Q: The target is Protease I, with this sequence: MANELSGKRVAILAASGVEQVELEQPRKAADDAGASTTLISVDTGEIQAMNGDINPGDTFSVDRAIADVSADDFDALILPGGTCNPDTLRQNGDVIAFVQAIAGAGKPIAAICHAPWTLVEADLVRGKRLTSFPSLRTDIRNAGGDVVDEQVVVDQGLITSRNPDDLDAFCATIVKEFA

The starting minibinder is: SKRLAFLEFVLPYFKDSVLAAVAEVDFERDPAEVLRAARDRVLGHYRPYLDQALKEYTDDEIREVLRRFVAAQ

This is the structural model for those sequences.
Amino acid sequence: MANELSGKRVAILAASGVEQVELEQPRKAADDAGASTTLISVDTGEIQAMNGDINPGDTFSVDRAIADVSADDFDALILPGGTCNPDTLRQNGDVIAFVQAIAGAGKPIAAICHAPWTLVEADLVRGKRLTSFPSLRTDIRNAGGDVVDEQVVVDQGLITSRNPDDLDAFCATIVKEFA
Amino acid sequence: SKRLAFLEFVLPYFKDSVLAAVAEVDFERDPAEVLRAARDRVLGHYRPYLDQALKEYTDDEIREVLRRFVAAQ
Repeated sequence: MANELSGKRVAILAASGVEQVELEQPRKAADDAGASTTLISVDTGEIQAMNGDINPGDTFSVDRAIADVSADDFDALILPGGTCNPDTLRQNGDVIAFVQAIAGAGKPIAAICHAPWTLVEADLVRGKRLTSFPSLRTDIRNAGGDVVDEQVVVDQGLITSRNPDDLDAFCATIVKEFA
Repeated sequence: SKRLAFLEFVLPYFKDSVLAAVAEVDFERDPAEVLRAARDRVLGHYRPYLDQALKEYTDDEIREVLRRFVAAQ
């Protein structure tokens, strides 16, 4: 259905180091479903995406810097993975406040791969069932999350997946849950 | 710029190692040696990022970005 997300304003939050396919496919899925997507990063300009974490891919133009947005501007949030990306995001106080405000307003968040590092920093995994890239499982458990090894998990407005192999299911679930 | 975006990401991400290397190496003479010295300082897991930058960029490109990076400190 081409218009499931018509009228929805979807934030995509990523820094350089983002896994390219984990940015591109969810954005395309949301856009194809009629959403208005906005790429937000720590600064304006371009971000450098990666393939397989360490090989440079394409660059992507940033629509808005994090300091210039409000959670009130958006209906939902997508957090792509890559390792350096969420590592950078979790260190930025404006990012953490924004992610907390989205969650606090009851708005859905989709996070894939290493993206849950940002959720751990924001204290948004406690008491939730989720999945992630395998290397985060202990981090999530220590932060109070019920981490599992599944293709997609939906719990309390949080949609999570593990890696690029899960992207078809992740994107389908985003379109369903953000509607 | 799109051409230099990966290097512009790498240098501040490894800021402490790059600044330590700049203290030891004259980057105007040997900009690639700054990246090699920084590479030796980072954990082995991160070395591929610096190896990829060394593969991707010319000395002139590395020098240009290092000038801007150092000036911004």

All structures and binding changes here are computed predictions, not measurements.

Rate the binder mutation F6W: helps, hurts, or neutral?

A: Hurts, and badly, by prediction. F6, on the binder's first helix, rests against target Q48, M50 and P56, with a backbone hydrogen bond to Q48. With tryptophan there, no reliable bound arrangement emerges, perhaps because the larger ring does not fit. The starting design remains the incumbent.

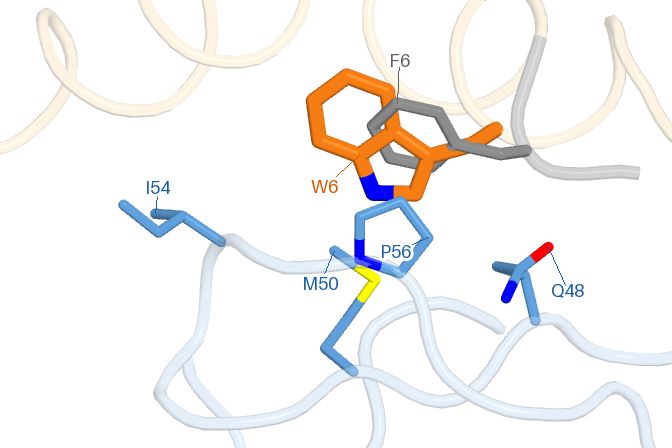
Binder mutation F6W, with the old side chain in gray, the new one in orange, and target Q48, M50, I54 and P56 in blue. Throughout, dashed lines are the polar contacts of just the one model drawn; the text follows the consensus of the predictions, so the two can differ.

Q: After Y13W and Q52K, does the binder bind the target more or less avidly?

A: Far less avidly, the predictions suggest. Binder Y13, on helix 1, touches target C84 and hydrogen-bonds to target D87, while binder Q52, on helix 3, lies against target P56. The variant cannot be placed with confidence. Losing the tyrosine hydroxyl or adding a charge beside the proline could each matter, but this pair does not separate them.

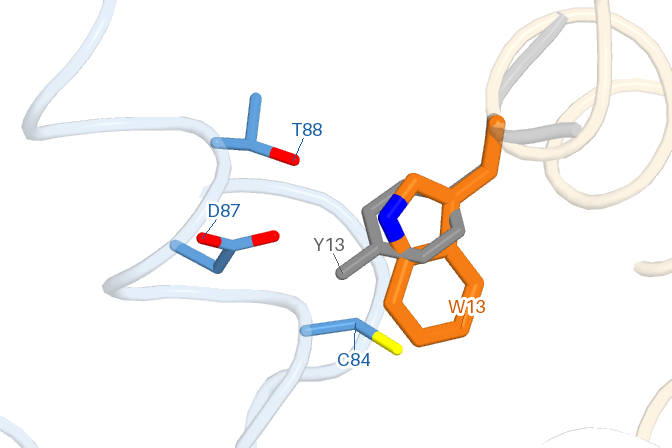
Y13W near target C84, D87 and T88, with the variant laid onto the earlier design's pose.

Q: What's the effect of K2R with F6M on binding?

A: Negative, and the predicted loss is large. Binder K2 lies against target E46, and arginine would keep its positive charge, whereas methionine gives up the flat ring of binder F6. That makes F6M the likelier culprit, though both change together and there is no dependable new interface to inspect.

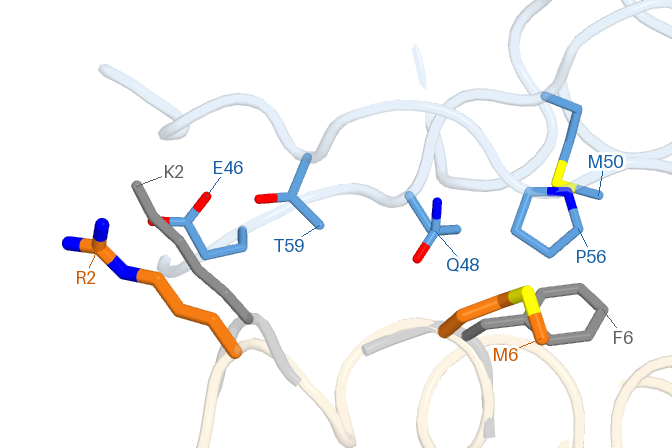
K2R and F6M overlaid on the earlier pose, with target E46, Q48, M50, P56 and T59.

Q: Tell me plainly whether F9Y helps or harms binding.

A: It harms predicted binding severely. Binder F9, on helix 1, nestles among target S16, G17, Q48 and C84. Tyrosine adds only a hydroxyl, yet the binder no longer has a convincing position on the target. The site may lack either room or a hydrogen-bond partner for that group.

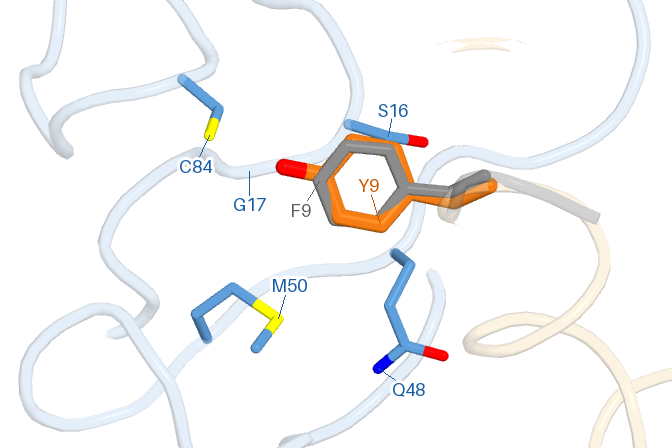
F9Y with target S16, G17, Q48, M50 and C84.

Q: Would A5Y with F6D be a step backward for this binder?

A: Yes, modelled binding worsens greatly. Binder A5 only grazes target Q48 and T59, so tyrosine adds bulk at the rim. Aspartate puts a short, charged group where binder F6 meets the nonpolar target residues M50 and P56. Either could be why the variant's placement becomes uncertain.

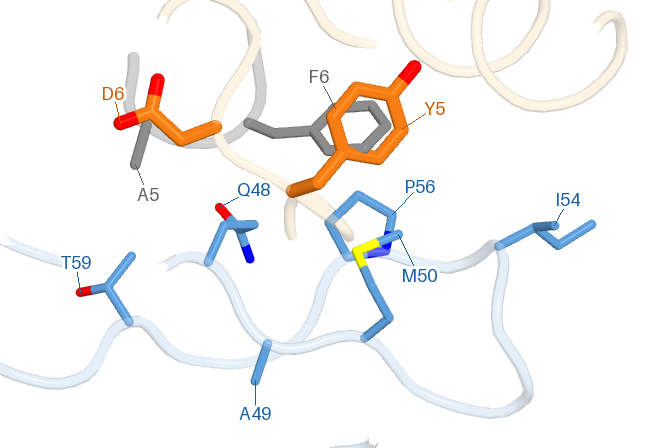
A5Y and F6D overlaid on the earlier pose, with target Q48, A49, M50, I54, P56 and T59.

Q: How does P48E rate: helpful, hurtful, or neutral?

A: Hurtful, though the computed drop is smaller than the earlier ones. Binder P48, on helix 3, sits against target I54, and the glutamate variant has no trustworthy bound structure. Proline's compact, nonpolar ring probably suits an isoleucine neighbor better than a flexible, charged side chain does.

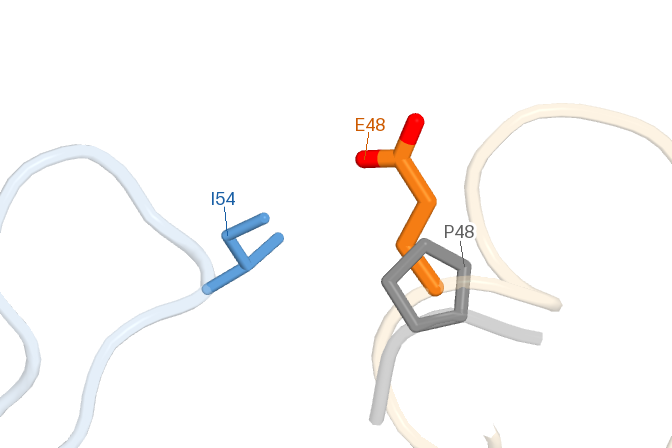
P48E beside target I54.

Q: After Q52L, does the binder hold the target more or less avidly?

A: Less avidly, going by the prediction. Binder Q52 contacts target P56, which might seem a natural partner for leucine, but the variant finds no clear way to dock. A more hydrophobic side chain is apparently not enough here, and shape may matter.

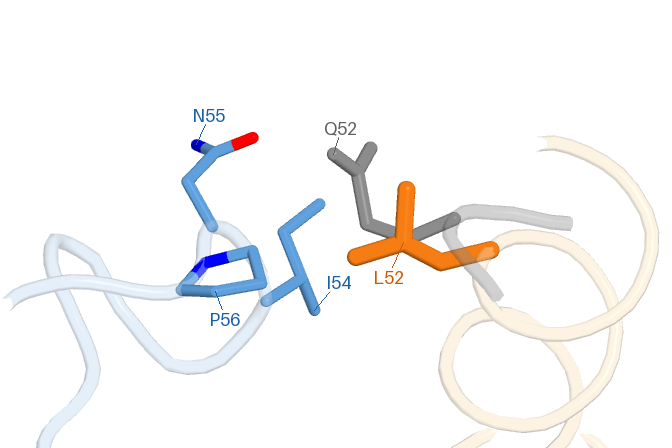
Q52L with target I54, N55 and P56.

Q: What does Y49K do to binding?

A: Weakens it, sharply in the computed result. Binder Y49, on helix 3, hydrogen-bonds to target T83 and to both the side chain and backbone of target D53, and it leans on target I54 and C84. Lysine could in principle pair with the aspartate, but no credible complex forms. A positive charge seems a poor substitute for a ring that both packs and carries a hydroxyl.

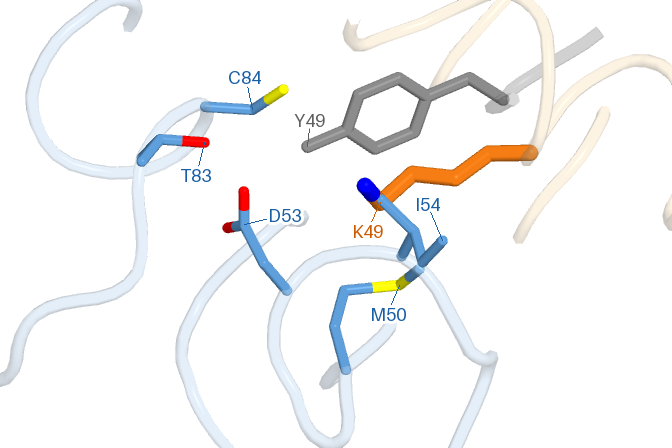
Y49K overlaid on the earlier pose, with target M50, D53, I54, T83 and C84.

Q: And the effect of P12N?

A: Positive: predicted binding improves, and this variant becomes the incumbent. Neither proline nor asparagine at binder position 12 keeps steady contact with the target, so the contacts do not explain the gain. Proline lacks the backbone hydrogen that helical bonding uses, and removing it may steady the helix carrying binder F6, F9 and Y13.

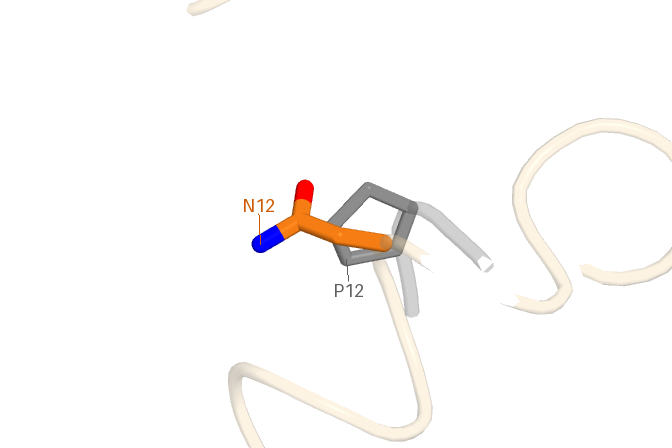
P12N, with no target residue close enough to be drawn.

Q: Plainly, does adding A5R and F9I to that incumbent help or harm?

A: Harms, with a large expected loss and no well-defined complex. Arginine is long and charged where binder A5 just brushes target Q48 and T59. Isoleucine may fail to fill the space binder F9 occupies between target S16, G17, Q48 and C84. Neither mutation can be blamed alone.

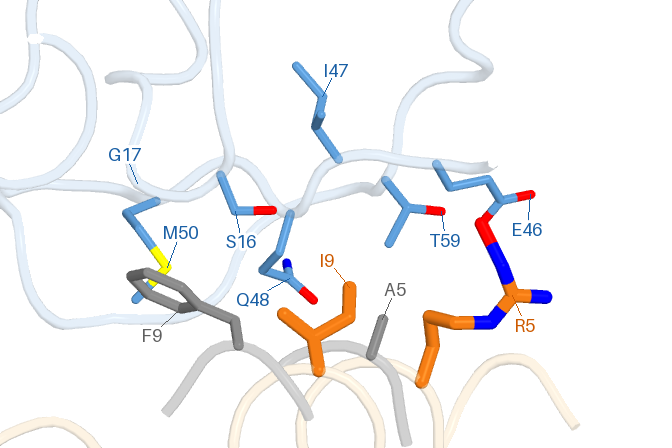
A5R and F9I with target S16, G17, E46, I47, Q48, M50 and T59.

Q: Would K2Q with Y13V be a step backward?

A: Yes, a long one in predicted binding, and the binder's position becomes unreliable. In the incumbent, binder K2 only skims target E46 and T59. Valine cannot make the hydrogen bond from binder Y13 to target D87 and may fall short of target C84, so it is the stronger suspect, though not isolated here.

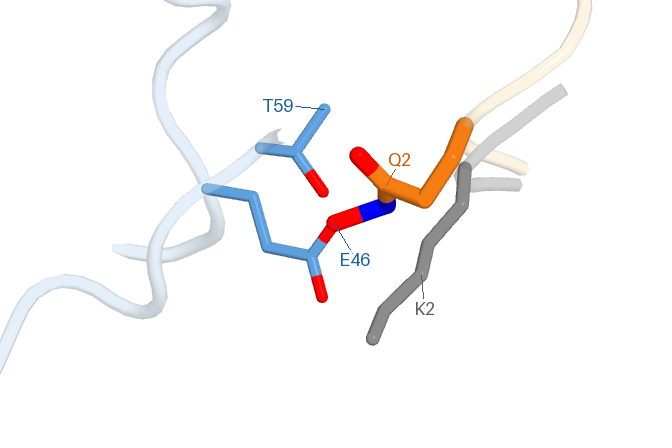
K2Q with target E46 and T59.

Q: Is a variant adding only Y13W worth pursuing for binding?

A: No, it is predicted to bind far worse, so this mutation is damaging even without Q52K. No convincing interface replaces the one in which tyrosine meets target C84 and D87. An aromatic ring alone seems insufficient, and the site probably depends on tyrosine's size and the placement of its hydroxyl.

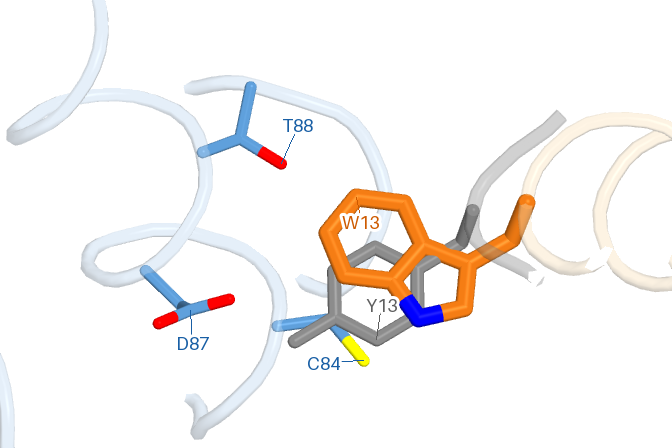
Y13W with target C84, D87 and T88.

Q: Rate F9V: helps, hurts, or neutral?

A: Hurts greatly, as modelled, leaving the docking in doubt. Valine is probably too short to span target S16, G17, Q48 and C84 as phenylalanine does. Since the tyrosine and isoleucine variants also fare poorly, binder position 9 appears to need a close match in shape.

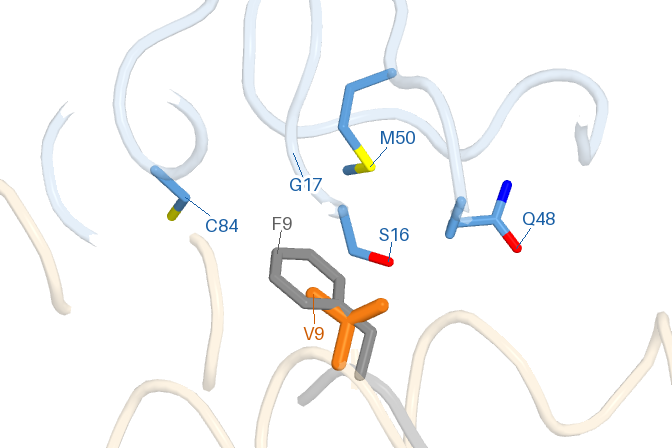
F9V with target S16, G17, Q48, M50 and C84.

Q: With F6M and E56D, does the binder bind more or less avidly?

A: Much less avidly, by prediction, and without a settled position. Binder E56 hardly reaches target P56, and aspartate keeps its charge. Methionine again removes the ring that covers target Q48, M50 and P56. F6M never appears alone, but every variant replacing binder F6 loses heavily, which suggests that ring matters.

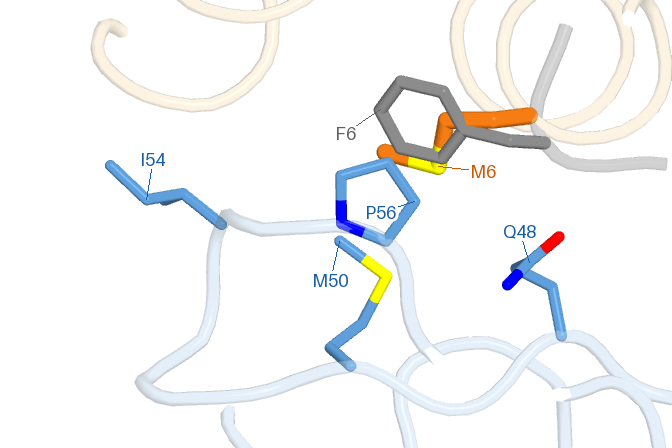
F6M with target Q48, M50, I54 and P56.

Q: What's the effect of Q52T on binding?

A: Positive, and the predicted gain is large, so Q52T joins P12N in the incumbent. Threonine keeps glutamine's contact with target P56, and the differences appear elsewhere. Binder K2 now presses against target E46, binder H45 hydrogen-bonds to target D53, and binder Y46 meets target C84. Binder Y49 gives up its bond to the side chain of target D53 but keeps the backbone one. Threonine is shorter than glutamine, leucine or lysine, and may let helix 3 settle more favorably against the target.

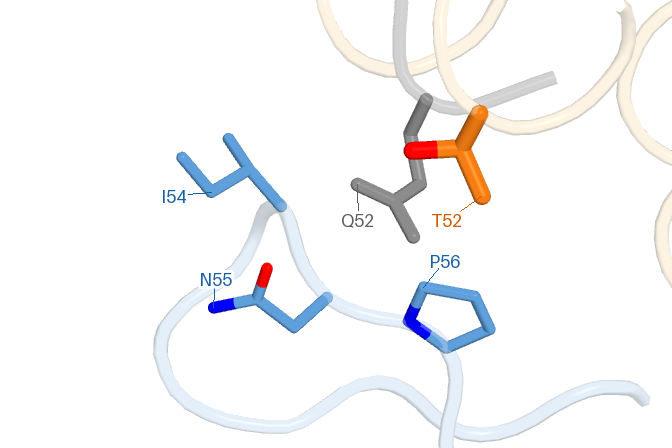
Q52T with target I54, N55 and P56.

Q: Tell me plainly whether F27P with L50F helps or harms.

A: Helps, according to the prediction, and both are carried forward. Binder position 27 is in a loop and position 50 is on helix 3, and neither touches the target consistently before or after. Binder H45 does gain packing against target I54. A stiffer loop or altered packing within the binder might shift the helix, but the contacts do not show the cause or which mutation is responsible.

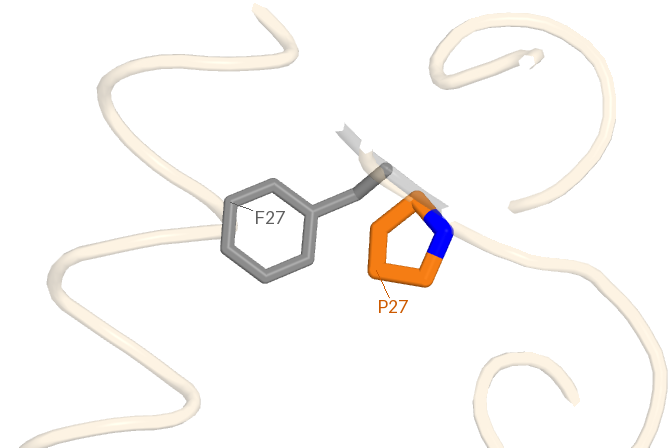
F27P, with no target residue close enough to be drawn.

Q: Which design is best overall?

A: The one carrying P12N, F27P, L50F and Q52T, which has a confidently modelled interface and is predicted to bind far better than the start. Its sequence is: SKRLAFLEFVLNYFKDSVLAAVAEVDPERDPAEVLRAARDRVLGHYRPYFDTALKEYTDDEIREVLRRFVAAQ

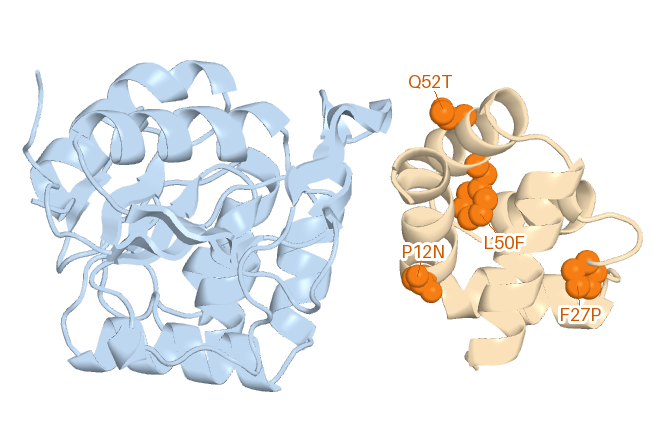
The whole final complex, with the target in pale blue, the binder in pale orange, and the side chains that differ from the start as orange spheres.

Q: What does this target want from a binder?

A: The predictions favor an aromatic face spread over the binder's first and third helices. On helix 1, that means phenylalanine at position 6 against target Q48, M50 and P56, phenylalanine at 9 against target S16, G17, Q48, M50 and C84, and tyrosine at 13 to touch target C84 and hydrogen-bond to target D87.

On helix 3, they favor tyrosine at 49, which lies against target M50, I54 and C84 and bonds to the backbone of target D53. Compact residues flank it, with proline at 48 on target I54 and threonine at 52 on target P56. Binder H45 and Y46 add hydrogen bonds to target D53 and T83 respectively, though no variant tests alternatives there.

The predictions disfavor resizing or removing the rings at binder positions 6, 9 and 13, placing glutamate at 48 or lysine at 49, and using leucine at 52. They favor keeping the aromatic contacts intact while adjusting what surrounds them, including residues away from the target, such as a proline within a contact helix.